The binder covers a surface of N-formylglutamate amidohydrolase made of several loops and short stretches of helix, where acidic and basic side chains lie among small hydrophobic patches. All structures here are predictions, and effects on binding are read from those models, not measured.

Target sequence: MMTVIDDDYAENTKQVATLVNPQATSPILLVCEHASNFIPSEYKALGLSDDDQASHIAWDPGALGLSHHLADMLDARLVHSNVSRLIYDCNRPPEALDAMPASSEGRAIPGNQVIDEDERARRVARFYDPFKSLLSDVLASMSDKPVLVTIHSFTPIYRGQARDVEFGILHDSDQRLADLMLEHASRHTTLKVMRNEPYGPQHGVTHTLRQHGLENGYLNVMLEFSNALLHTDIAQKEIAEMIAALLRDVLGKLHKGEVAA

Starting binder: MVTAESRRTARELLEAMSLMVAALREYNRSKDDEALLERMREIRDRFRDSPVRPEQLIVAMRSVRAELPDIAYSLKRRVFRIFG

A model of the two together, with the target as the first chain:
Amino acid sequence: MMTVIDDDYAENTKQVATLVNPQATSPILLVCEHASNFIPSEYKALGLSDDDQASHIAWDPGALGLSHHLADMLDARLVHSNVSRLIYDCNRPPEALDAMPASSEGRAIPGNQVIDEDERARRVARFYDPFKSLLSDVLASMSDKPVLVTIHSFTPIYRGQARDVEFGILHDSDQRLADLMLEHASRHTTLKVMRNEPYGPQHGVTHTLRQHGLENGYLNVMLEFSNALLHTDIAQKEIAEMIAALLRDVLGKLHKGEVAA
Amino acid sequence: MVTAESRRTARELLEAMSLMVAALREYNRSKDDEALLERMREIRDRFRDSPVRPEQLIVAMRSVRAELPDIAYSLKRRVFRIFG
């Protein structure tokens, strides 16, 4: 079974990024950069154990399933990556040292200990550039002004310490959408909602928001959920229902404000 | 809507992860394989009547294992077998 699944994934993920729901009508574009823990076979698992490949260091568990549910509920496009962030983190620019990290949370990534400039260039061309181009092309094709929403999950235990946040609403310098979501979140959820937690722009996690949202003047936000909330399909769907309701509420308010002005 | 049951499940999973971290830290000091396995069985049994499913405990163990020093491969496999 594992061999058949791996072969199917290898053949099916020769594309390094996927557009889901290309005929969607919503102005929302969903993005999931850490959707997969797949490592192409030529990289020999980057020397990682099966457990490390399955763990949150390699991807955002539950985030892709959440993204699919949300795309369906919103009738929204979804762009996601198809390779582990450990091969190339598509939410990092090519010059970032942690785009191809040598370590994650104190654990060495053996296959990334020595990456020469030729290999860095090959990974950028193979994994980053196609993702960037797909995302740019989708945004340019949308007839309504896009709203960029990225979907992530985080480990609720980090370096042995519990994180209090359940739902992070993250932003860079453009906080227009995040401010409204934070203001109105309590009408849609009792989760512990926090601004820029567990991460913020000082941690380098807002590259996609900057490159595709901020630089184009599009509304944008990054959503982070404790992966403890995303362990089952039902749990992912519940989170998606909450996010869909919250986004509809706040985008409706922005639309009315524009008309009234 | 996130149900009270789903939020309780997430909270109990976080508790399980916290107990697993404590057990692994204790093991790092003691290097007592059988004590680690006993602690992991106690964690499994504590969540027997919980909405947290055994496969979720496996995922939890993978998450906390990534945070902590290596343990021997054979011991790691025995630990994961307790939860699966």

The binder's N-terminus and helix 1 run past target E238, L191 and A228 to the loop carrying P156 and I157. Helix 3 faces target H231, H56 and D51, and its end reaches target R107. Each trial is compared with the parent, the best design so far.

## Trial 1: M1L, A66I, E67R

With M1L, A66I and E67R, the design ranks far lower, and the model cannot place it reliably. In the parent, N-terminal M1 lies against target H188, while in helix 3, A66 and E67 hydrogen-bond to target R107 and the backbone of R159. Arginine might relieve the like-charge pairing of E67 with target E105, but both helix substitutions add bulk and may crowd these loops.

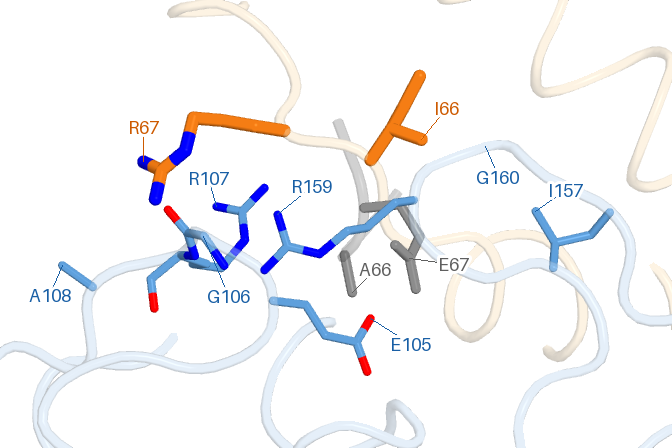
E67R and A66I near target E105, R107 and R159, with the variant superposed on the parent's pose (old side chains gray, new ones orange, target residues blue). Each close-up shows one of several predicted models, with close polar atoms joined by dashes; the text goes by what most predictions agree on, which may be fewer bonds.

## Trial 2: M1E, L24M, R62L

The predicted effect of M1E, L24M and R62L is strongly negative. The binder shifts to a different pose, with L62 against target D137 and S141. Leucine cannot keep the salt bridge from R62 in helix 3 to target D51, a plausible cause. However, position 1 also loses its contacts. Position 24 has no consistent contact in either design.

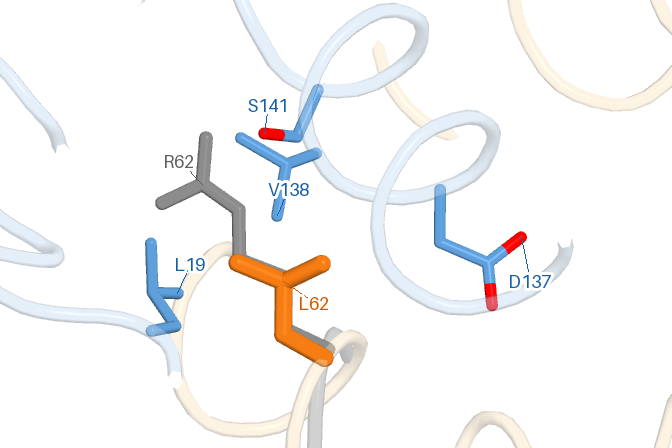
R62L beside target D137 and S141, with the parent superposed on the variant's pose.

## Trial 3: S63G, F80I

S63G and F80I together rank lower. Glycine gives up the hydrogen bonds from S63 to target H56 and T155, and may also loosen helix 3. In helix 4, isoleucine only grazes target D51, where the phenylalanine ring rested. A new salt bridge from binder R11 to target E166 does not appear to compensate.

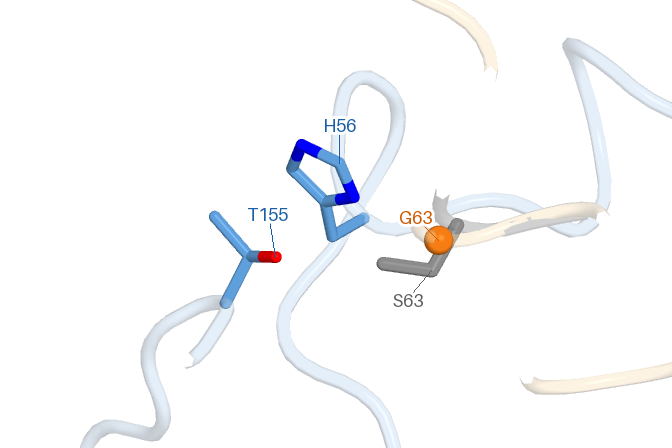
S63G with target H56 and T155.

## Trial 4: A10L, R65L

Combining A10L with R65L has a large negative predicted effect and leaves the pose uncertain. A10 in helix 1 sits against target A228 and L229, possibly too closely to admit leucine. R65L removes a positive charge near target R107, which might seem helpful, but its separate effect is unknown.

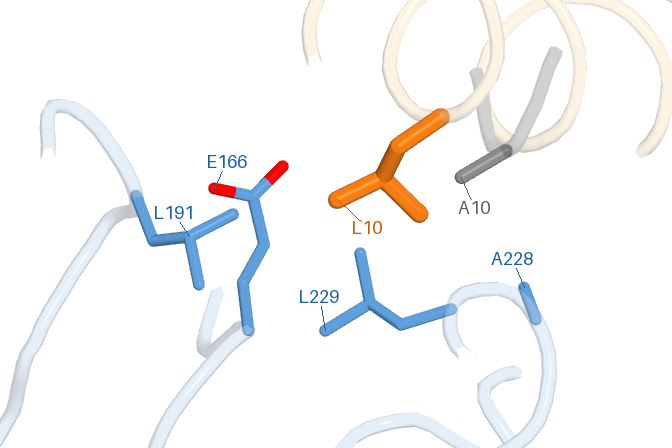
A10L among target L191, A228 and L229.

## Trial 5: V2H, R25S

The variant carrying V2H and R25S ranks far lower, with no dependable pose. V2 makes a hydrophobic contact with target I239, which a polar histidine probably suits less well. R25 in helix 1 only brushes target R159 to Q161, so its contacts explain little.

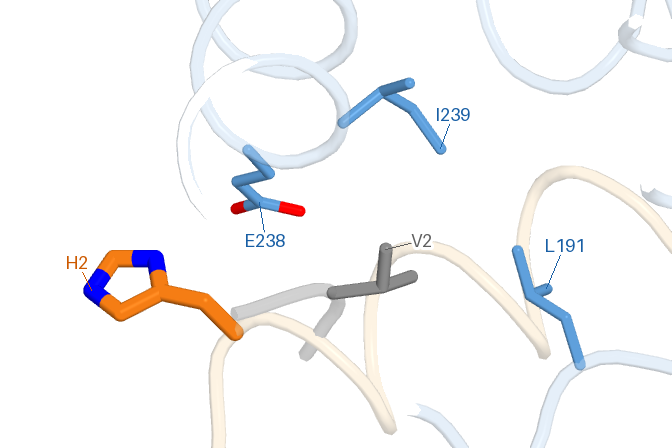
V2H near target L191, E238 and I239, with the variant superposed on the parent's pose.

## Trial 6: R7M, D70Y

For R7M with D70Y, the predicted effect is sharply negative, and the binder's placement becomes unreliable. Both mutations remove salt bridges: R7 in helix 1 pairs with target E166, and loop residue D70 with target R107. Methionine might still cover target L191, but cannot replace the arginine's hydrogen bond to the backbone of target T190.

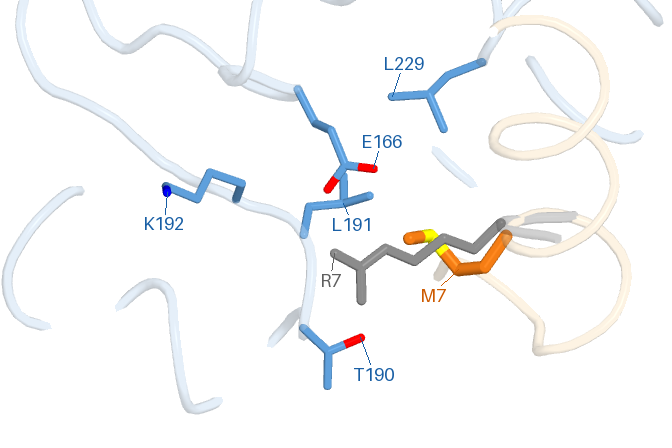
R7M near target E166, T190 and L191, with the variant superposed on the parent's pose.

## Trial 7: A10F, S63N

A10F plus S63N ranks much lower, again without a trustworthy pose. A second failure with a larger residue at position 10 suggests little room against target A228 and L229. Asparagine could also disturb the hydrogen bonds of S63, so the cause remains open.

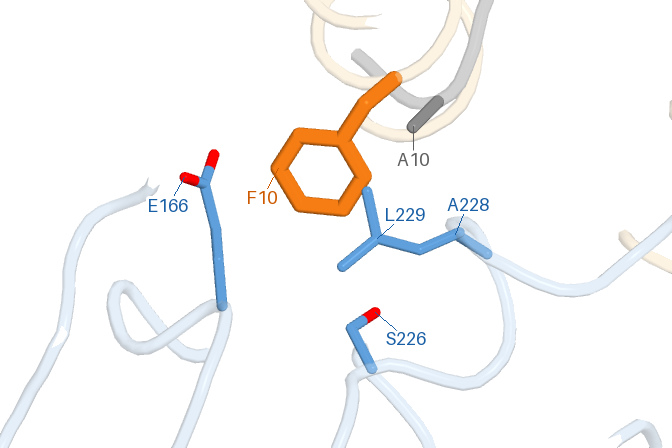
A10F beside target E166, A228 and L229.

## Trial 8: V2I, M17Q

Introducing V2I and M17Q gives a strongly negative predicted effect, and no clear pose emerges. Isoleucine adds just one carbon beside target I239. Glutamine puts a polar amide where M17 of helix 1 covers target P156 and I157. These contacts do not readily explain so large a drop.

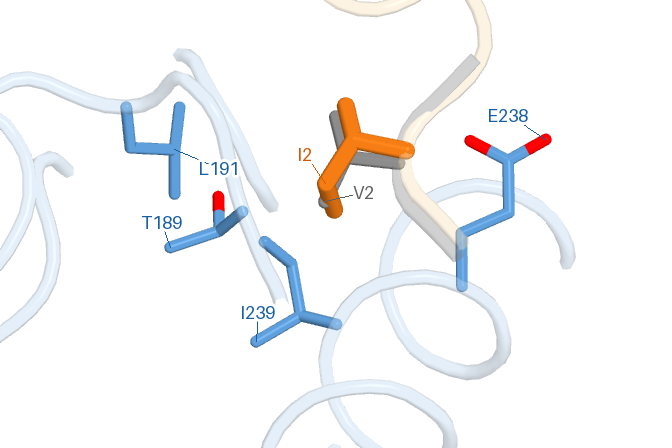
V2I with target L191, E238 and I239.

## Trial 9: V59A, S63D

With V59A and S63D, the design ranks far higher and becomes the parent. D63 lies against target H56 and hydrogen-bonds to its backbone and to target N227. A carboxylate is a good acceptor for such NH groups. The smaller A59 largely withdraws from target H231, while binder A66 gains contact with target I57, and E67 with target H56 and E105. Helix 3 seems to seat more snugly, though either mutation could be responsible.

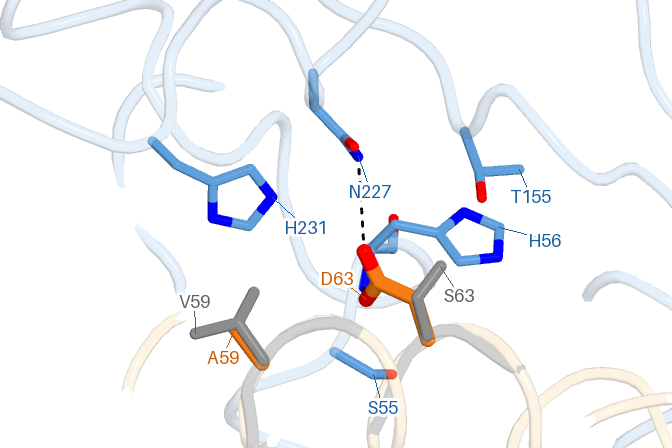
S63D and V59A with target H56, T155, N227 and H231.

## Trial 10: M17Q, E67Q

The predicted effect of M17Q and E67Q is about neutral, and neither is kept. Q17 holds on to target I157 but loses P156. Q67 removes the like-charge pairing with target E105 and bonds to the backbone of target I157 and R159, but gives up its hydrogen bond to target H56 and some packing. Gains and losses may cancel.

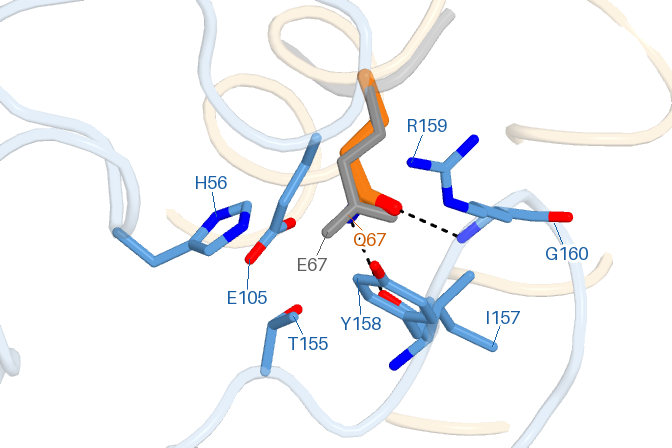
E67Q among target H56, E105, I157 and R159.

## Trial 11: V2I, L14K, V21A

V2I, L14K and V21A rank higher, and all three pass into the new parent. I2 extends its contact from target I239 to L191 and E238. In helix 1, K14 still covers target P156 and I157, reaches A162 and hydrogen-bonds to the backbone of R163. Lysine plausibly suits this spot because it has a hydrocarbon stem and a polar tip. A21 retreats from target G160, and binder T9 gains contact with target H231.

The credit cannot be divided. V2I and M17Q have now each been tolerated, so the drop in trial 8 may reflect their combination or the earlier parent.

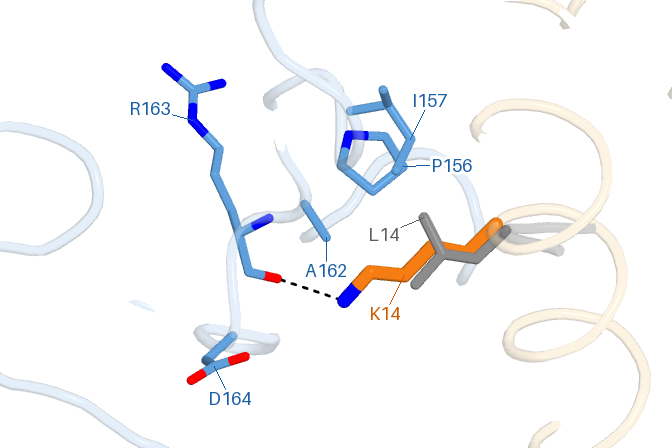
L14K with target P156, I157, A162 and R163.

## Trial 12: M1I, L13V

Adding M1I and L13V has a large negative predicted effect. Position 1 is peripheral before and after, and V13 keeps the contact with target A228 while adding H231, so local contacts do not explain it. Elsewhere, binder T9, D70 and K76 lose target H231, R107 and D51, respectively. Valine's poorer fit to a helix may contribute.

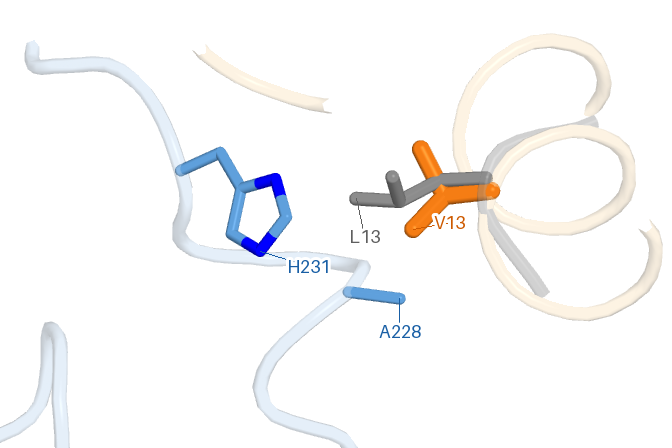
L13V beside target A228 and H231.

## Trial 13: S6H, R62T

The S6H and R62T variant ranks far lower. H6 in helix 1 keeps the hydrogen bond to target E238 and adds contacts with target L229, A235 and I239. T62 stays against target D51 but cannot form the salt bridge, and binder T9 and D70 lose their contacts. As in trial 2, losing the arginine is a likely but unisolated cause.

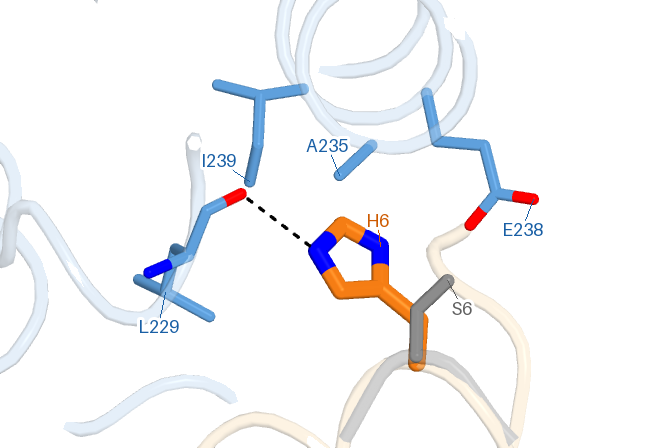
S6H among target L229, A235, E238 and I239.

## Trial 14: T3S, S6N, E67Q

T3S, S6N and E67Q leave the ranking essentially unchanged and are not carried forward. S3 and N6 both preserve hydrogen bonds to target E238, suggesting that more than one small polar side chain can serve there. Q67 again trades its bond to target H56 for one to the backbone of target I157.

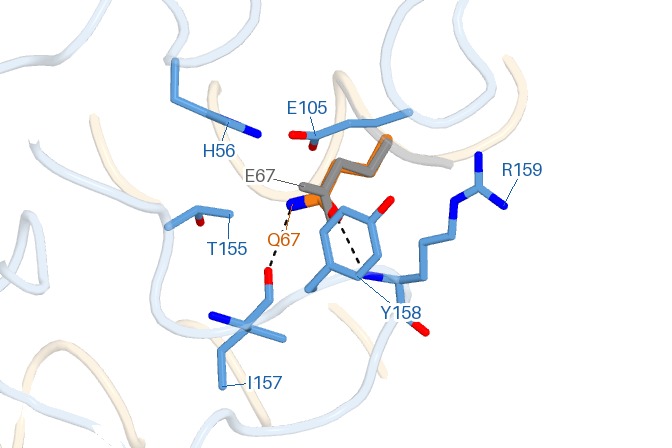
E67Q with target H56, I157, Y158 and R159.

## The resulting design

The best design comes from trial 11 and carries V2I, L14K, V21A, V59A and S63D. It ranks far higher than the start, with a confidently predicted interface.

Final binder: MITAESRRTARELKEAMSLMAAALREYNRSKDDEALLERMREIRDRFRDSPVRPEQLIAAMRDVRAELPDIAYSLKRRVFRIFG

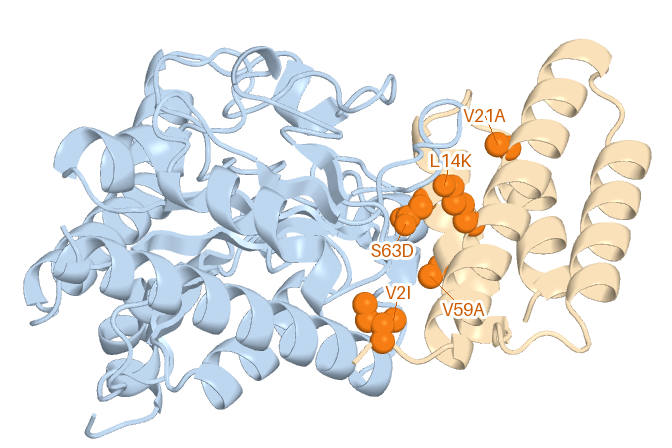
The final complex, with the target pale blue, the binder pale orange and side chains that differ from the start as orange spheres.

## What the target wants

Every trial combines mutations, so preferences at single positions are inferences. On helix 3, the predictions favor aspartate at 63, facing target H56 and N227, together with alanine at 59. They also favor keeping R62 paired with target D51. Position 67 accepts glutamate or glutamine against the target's loop backbone.

Along the N-terminus and helix 1, the models favor an aliphatic residue at 2 against target I239, and small polar residues at 3 and 6 for target E238. They also favor R7 opposite target E166, alanine at 10, leucine at 13, and lysine at 14 across target P156 and I157.

The changes to avoid, on this evidence, are added bulk at 10 or 66, loss of arginine at 7 or 62, and glycine at 63. Extra contacts alone do not ensure better predicted binding.